# A helical minibinder on a double-psi barrel

An arginine projected from a strand of the target, the RlpA-like protein double-psi beta-barrel domain-containing protein of *Elaphomyces granulatus*, offering a charged tip for polar contacts and a long stem for packing.

Target sequence: MLFGKTLVALATVFGLSAAAAHNNGRGTIYFQAGVTGSCGKTEPDSAVIAAISNTFMKGQANSQYCGRKIKVTNVGSNSGAKGKGKTLIVPVEDTCPICGENDIYFSLGAWNKLTDNSAPATIIIDWDFV

Starting minibinder, 85 residues: MSLREQYEQLLNAVVRMVENGQEDDKALLEELMRAAAETVDRAREESNRGSAEAEVIFLASVFIYQFLEIAHKRAMKRLREAGLQ

Predicted structure:
């Protein structure tokens, strides 16, 4: 008579993806409004782009981070934006001079994708360079 | 007039003030930008501690800074383009 082993598998999954390199940042919307960004491009507000802090950009025109892709996860909002759980891959094309280290400005185009076209608010973000 | 056109008129008023104004007008705009940036920093910290009032101030100050920065950059660009007077 063969013994069948009964495995009680705990369905708890500990994902390392929850530990992004850049955590608990604030995402906000901004307009390009015809202004040339620090990476040298003049983008319409409908473009899907991001501006990151001077922790990375160092006040430099054409920073080494220009054109780098970031993968952003919308973790939720303290002020009512939608889109919790959405992810977006977006290029860095500008500098946010008033951002904290992990904060990001999103163009209108990027904001709409990340928040299901929410009105302006703050979202909490986790993100990595990809 | 569309809403975007109305917004552009507000921006253009500030751009013209800086473009046509004295050094005092440029200095005032730059001081307002610094004050907005300081307010953003302080409001971020308080909002992280759960203050809804600080969250409102944070968003308002971010948008104030952005508006002033756009106007400043446009004015400086126009002065460069016209500064061959």

This residue, Arg26, faced binder helices 2 and 3, as did the target's Ile98 on a nearby loop. Nothing here was measured experimentally; all structures and binding effects were computational predictions. Each candidate carried one swap and was compared with the incumbent, the best design up to that point.

## Helix 3 against the target's loops

The first candidate changed binder Leu59, which rested on target Ala121, to Met. With this swap, recognition of the target was predicted to deteriorate. Methionine reached the same alanine, so its more flexible chain may have cost more to order without adding a partner.

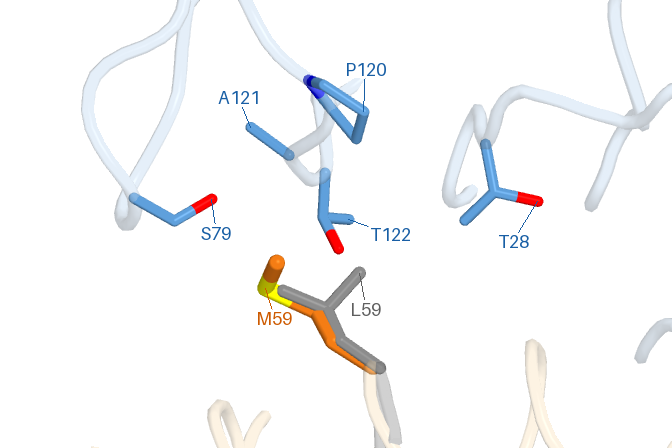
Leu59 to Met near target Pro120, Ala121 and Thr122, with the old side chain gray, the new one orange and target residues blue. In every panel, a dashed line is a polar contact in that particular model; the text goes by what most predictions agree on, which may be fewer bonds.

Binder Tyr65, which lay against target Ile98, was swapped to Glu. Adding this change was expected to make binding weaker. Glutamate still touched Ile98, but a carboxylate was probably a poorer neighbor for that hydrocarbon than an aromatic ring.

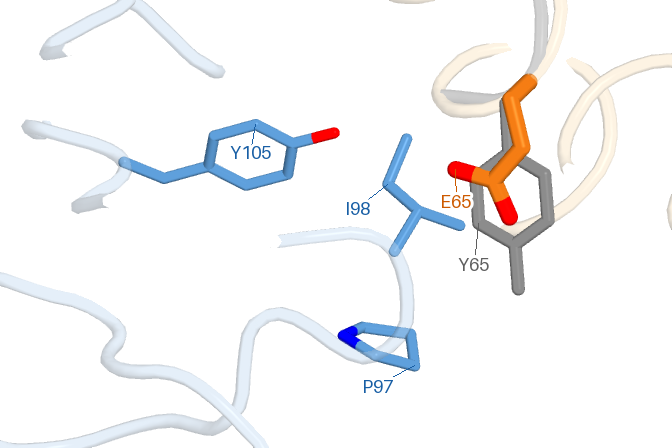
Tyr65 to Glu, with target Pro97, Ile98 and Tyr105.

## Along helix 2

Glu45 to Asp shortened a binder side chain that had no lasting contact with the target. The computed outcome was an essentially unchanged complex, and the swap was not kept. Aspartate preserved the charge and likewise found no partner.

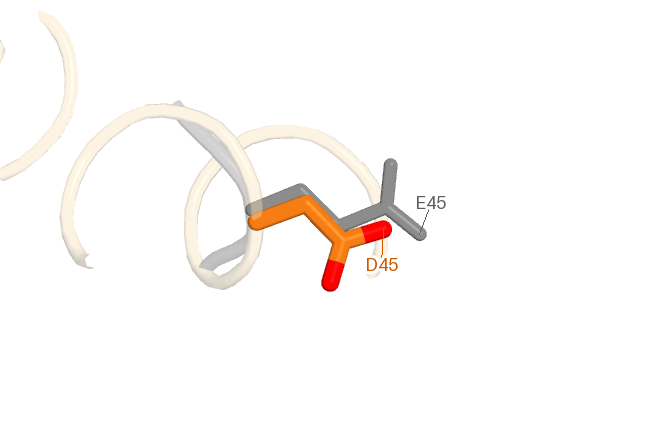
Glu45 to Asp, with no target residue near enough to draw.

Binder Ala37, which only grazed target Ile98, was changed to Ile. Recognition was predicted to suffer. The larger side chain did pack against Ile98, so the contacts alone did not explain the loss, though crowding was one possibility.

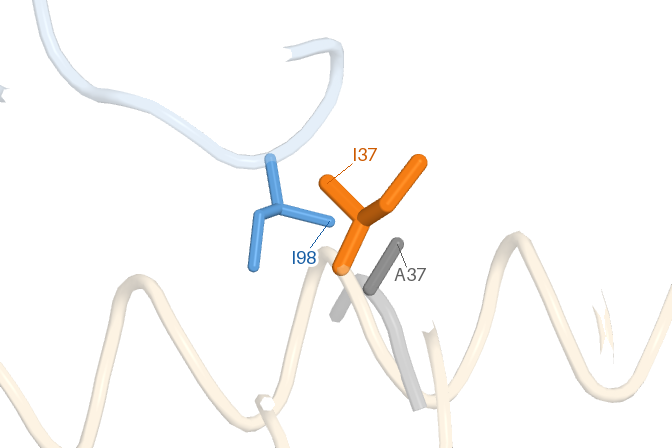
Ala37 to Ile, with target Ile98.

## Helix 3 beside the target's Arg26

Phe58 to Ser replaced a binder ring that lay across target Arg26 and Thr28. This swap was expected to make binding far weaker. Serine held no steady contact, and elsewhere binder Glu55 lost its hydrogen bond to target Ser79 and binder Ile70 its packing on target Val35. The broad ring probably helped seat the helix on the strand.

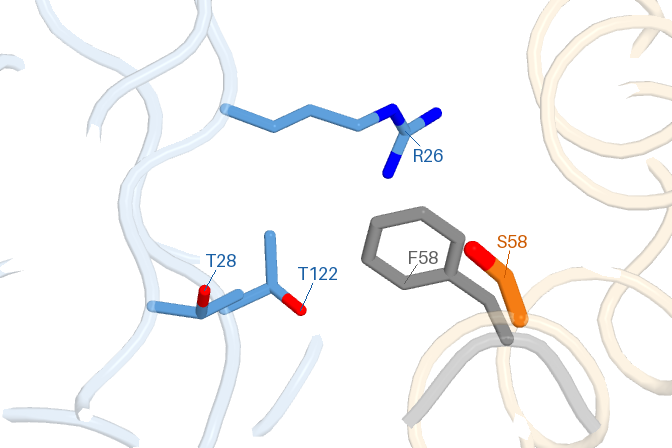
Phe58 to Ser, with target Arg26, Thr28 and Thr122.

Binder Glu55, next swapped to Asn, had formed a salt bridge with target Arg26 and hydrogen bonds with Ser79 and Thr122. The modelled outcome was a less stable complex. Asparagine hydrogen-bonded to target Arg26 and Asn78, while binder Phe58 lost touch with target Thr28. The new bonds may have poorly repaid the cost of stripping water from the amide.

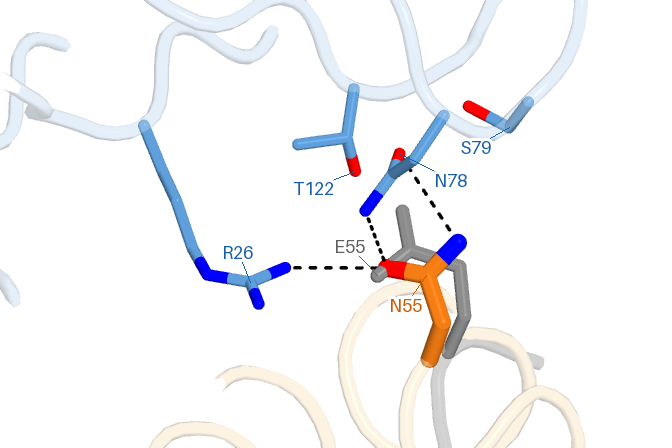
Glu55 to Asn, with target Arg26, Asn78, Ser79 and Thr122.

## The margins of helix 3

Ala71 to Glu placed a charge at a binder position with no steady target contact. Recognition was predicted to improve, and this candidate became the incumbent. Glutamate found no partner either, and the binder lost the contacts of Arg4, Glu55 and Phe58 with target Asp45, Ser79 and Thr28, respectively. The contacts did not explain the gain; altered charge balance on the helix might have contributed.

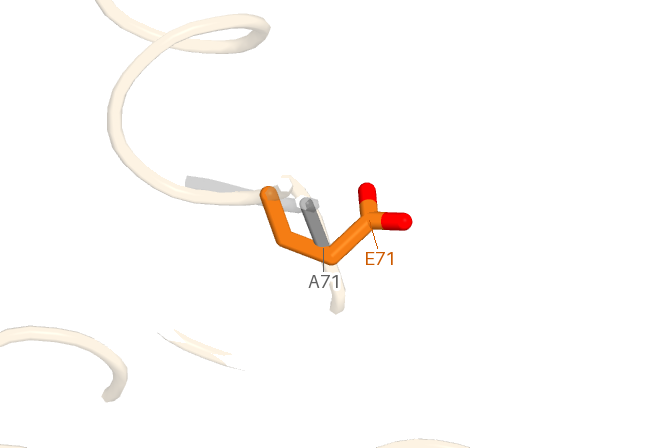
Ala71 to Glu, with no target residue close enough to show.

With Glu71 in place, binder Val56, also without a regular target partner, was changed to Ala. The swap was expected to make binding little different, and valine stayed. Alanine likewise remained clear of the target, suggesting that size mattered little here.

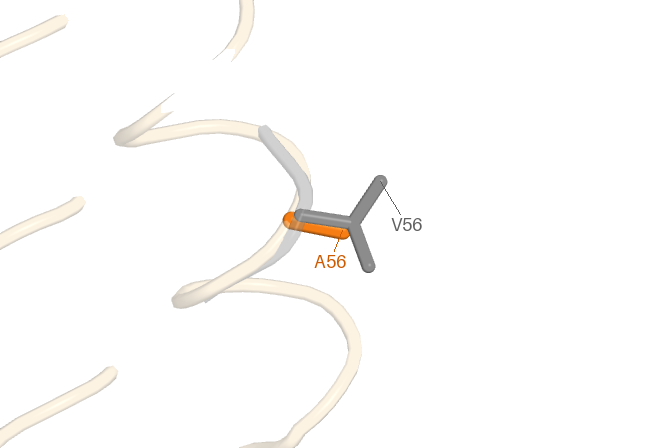
Val56 to Ala, with no target residue near enough to draw.

## Around the target's Arg26 and Ala121

Arg44 to Tyr replaced a binder residue that formed a salt bridge with target Asp103, hydrogen-bonded to the Ile98 backbone and leaned on Arg26 despite their like charges. The predicted outcome was a greatly destabilized complex. Tyrosine kept only the packing on Arg26. Losing both polar links apparently outweighed any relief from repulsion.

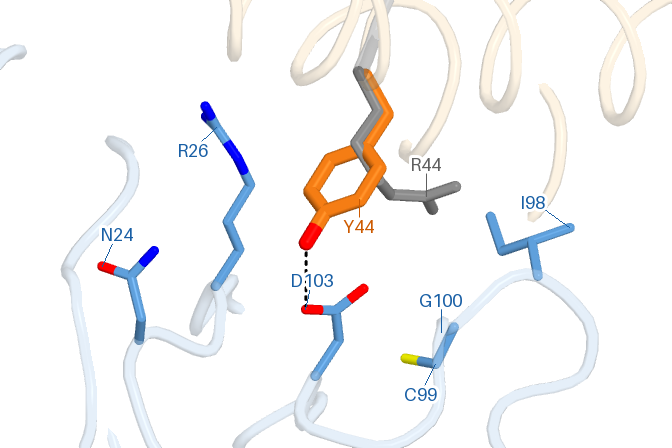
Arg44 to Tyr, with target residues including Arg26, Ile98 and Asp103.

Binder Leu59, still against target Ala121, was swapped to Tyr. Modelled recognition deteriorated. Like methionine, tyrosine met that alanine and gained nothing further, suggesting that compact, branched leucine fitted this spot better than longer side chains.

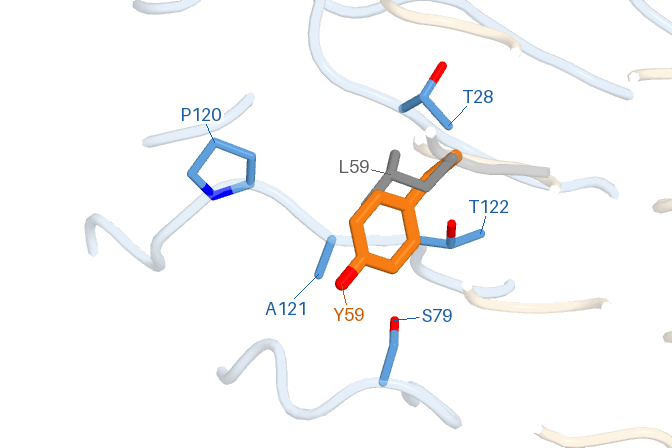
Leu59 to Tyr, near target Pro120, Ala121 and Thr122.

Binder Phe58, which in this incumbent rested on target Arg26, was changed to Asn. Adding the swap was predicted to weaken binding. Asparagine scarcely reached Arg26, and binder Glu55 lost its hydrogen bond to target Thr122, although binder Arg44 no longer sat close to the target arginine's charge. As with serine, a small polar group seemed unable to replace the ring's surface.

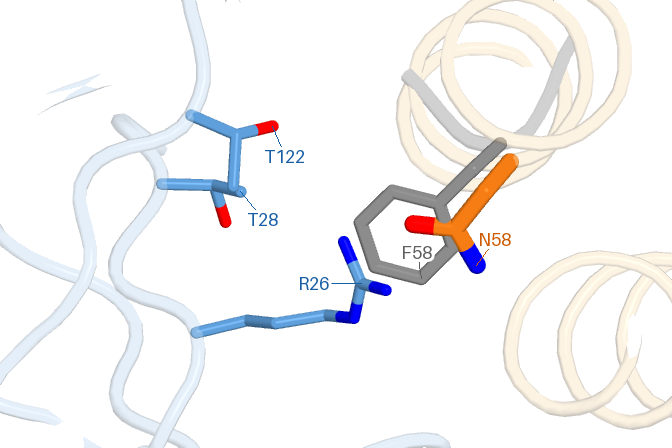
Phe58 to Asn, with target Arg26, Thr28 and Thr122.

Glu55 to Ile exchanged the binder carboxylate that paired with target Arg26 and hydrogen-bonded to Thr122. The computed outcome was a complex of about equal stability, so glutamate remained. Isoleucine packed against target Asn78, and binder Ile70 settled onto target Ala33. The salt bridge thus appeared replaceable, with nonpolar packing perhaps compensating where asparagine's hydrogen bonds had not.

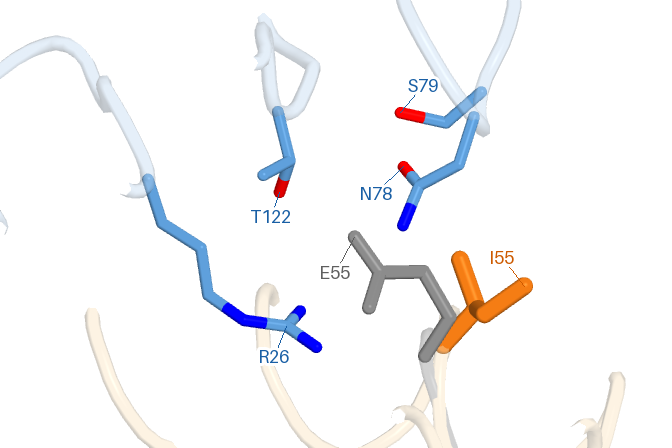
Glu55 to Ile, with target Arg26, Asn78, Ser79 and Thr122.

## From the target's Ala33 loop to its Arg26 strand

Binder Ile70, which brushed target Phe31, Gln32, Ala33 and Val35, was swapped to Phe. Recognition was predicted to continue much as before, and the incumbent stood. The ring packed on Ala33 and Val35, but binder Val62, Glu69 and Arg74 lost their respective contacts with target Tyr105, Pro97 and the Ala33 backbone. Gains and losses may have cancelled.

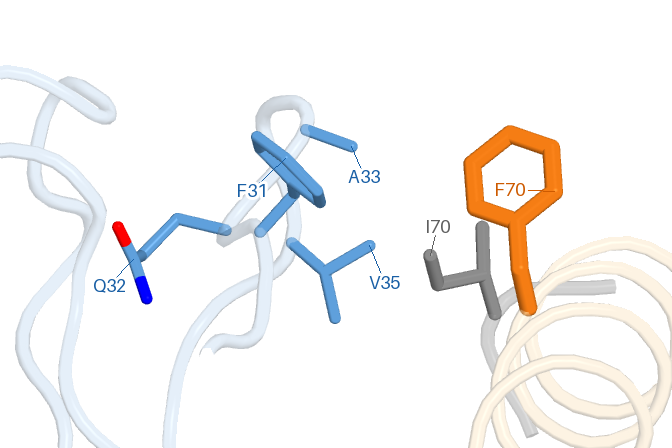
Ile70 to Phe, with target Phe31, Gln32, Ala33 and Val35.

Ser47 to Ala removed a hydroxyl on binder helix 2 that hydrogen-bonded to target Arg26. This swap was expected to make binding tighter, and it joined Glu71 in a new incumbent. Alanine made only glancing contact with Arg26. Binder Arg44 no longer lay close to that like charge, and binder Ile70 gained packing on target Ala33, though binder Glu55 lost its bond to target Thr122. Reduced repulsion and alanine's preference for helices may have been worth more than the lost hydrogen bonds.

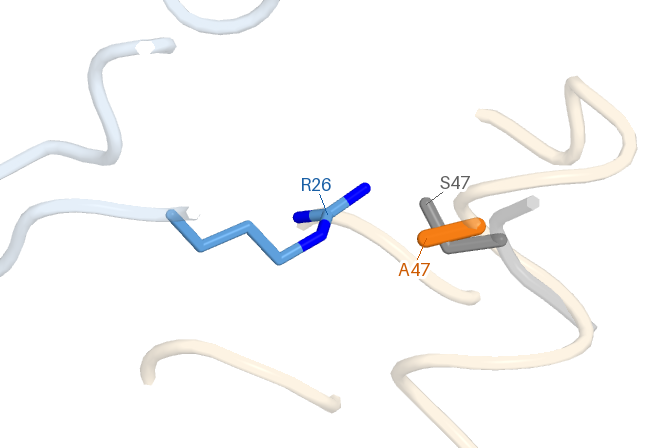
Ser47 to Ala, with target Arg26.

Binder Ile70, now resting on target Ala33, was changed to Leu. The predicted outcome was a complex about as stable as before, and the swap was not adopted. Leucine touched both Ala33 and Val35, again suggesting that this loop accepted various hydrophobic shapes without rewarding extra contact.

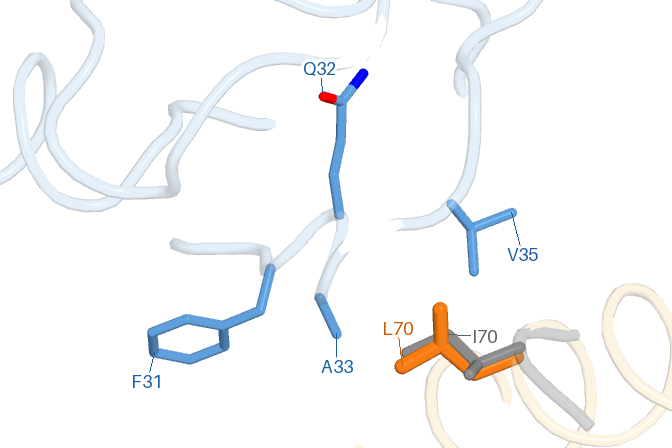
Ile70 to Leu, with target Phe31, Gln32, Ala33 and Val35.

Tyr65 to Ile replaced a binder ring that by now covered target Pro97 and Ile98. Recognition was predicted to decline. Isoleucine reached only Ile98, and binder Val62 lost its own contact with that residue. Together with the glutamate result, this suggested a need for aromatic breadth beyond simple hydrophobicity.

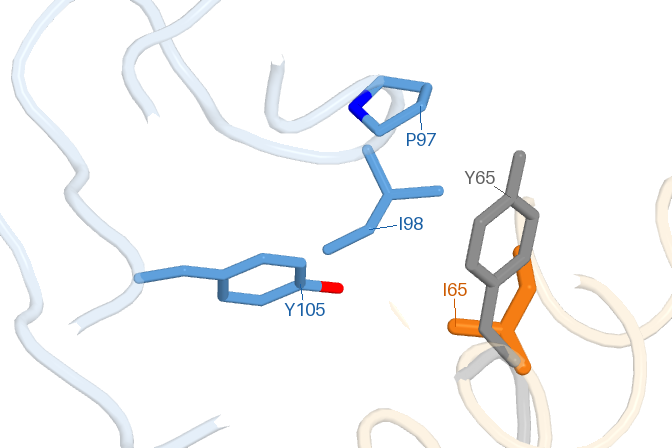
Tyr65 to Ile, with target Pro97, Ile98 and Tyr105.

Binder Ala47, lightly touching target Arg26, was swapped to Glu. Adding this charge was expected to make binding weaker, so alanine stayed. Glu47 formed a salt bridge with Arg26, but binder Glu55 lost its own, and binder Arg44 again lay near the target arginine. The swap probably traded one ion pair for another while restoring repulsion.

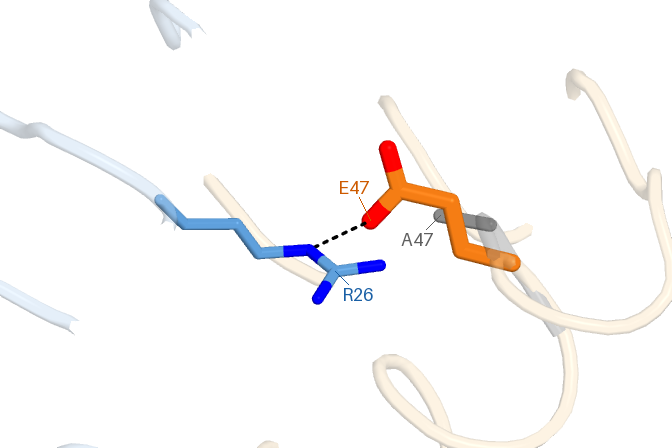
Ala47 to Glu, with target Arg26.

## The whole interface

The best design carried Ala71 to Glu and Ser47 to Ala. It was predicted to be a far better binder than the starting design, and its interface was modelled with confidence.

Final sequence: MSLREQYEQLLNAVVRMVENGQEDDKALLEELMRAAAETVDRAREEANRGSAEAEVIFLASVFIYQFLEIEHKRAMKRLREAGLQ

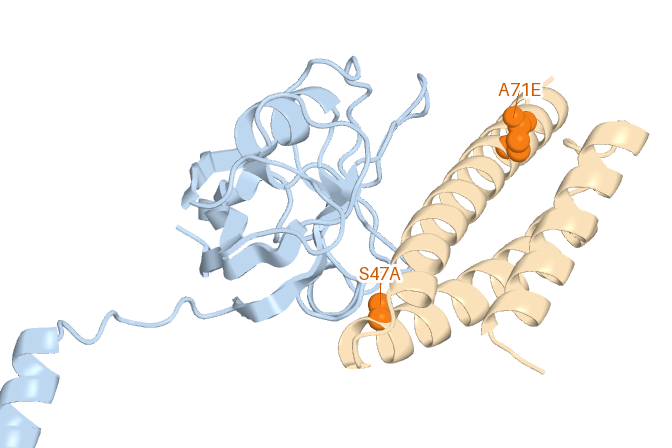
The final complex, with the target pale blue, the binder pale orange and the changed side chains, Ala47 and Glu71, as orange spheres.

The predictions most strongly favored keeping binder Arg44, which linked target Asp103 to the Ile98 backbone, and the ring of binder Phe58 on target Arg26. They also preferred a broad aromatic at binder position 65, over target Pro97 and Ile98, and leucine at 59, against target Ala121. Alanine suited binder positions 37 and 47, and glutamate helped at 71 without direct contact. Position 55 accepted glutamate or isoleucine but fared worse with asparagine, while 70 tolerated each hydrophobic residue tried.

The predictions disfavored tyrosine at binder position 44, small polar groups at 58, loss of the ring at 65, longer chains at 59, added bulk at 37, and an acid at 47 competing for the target's Arg26.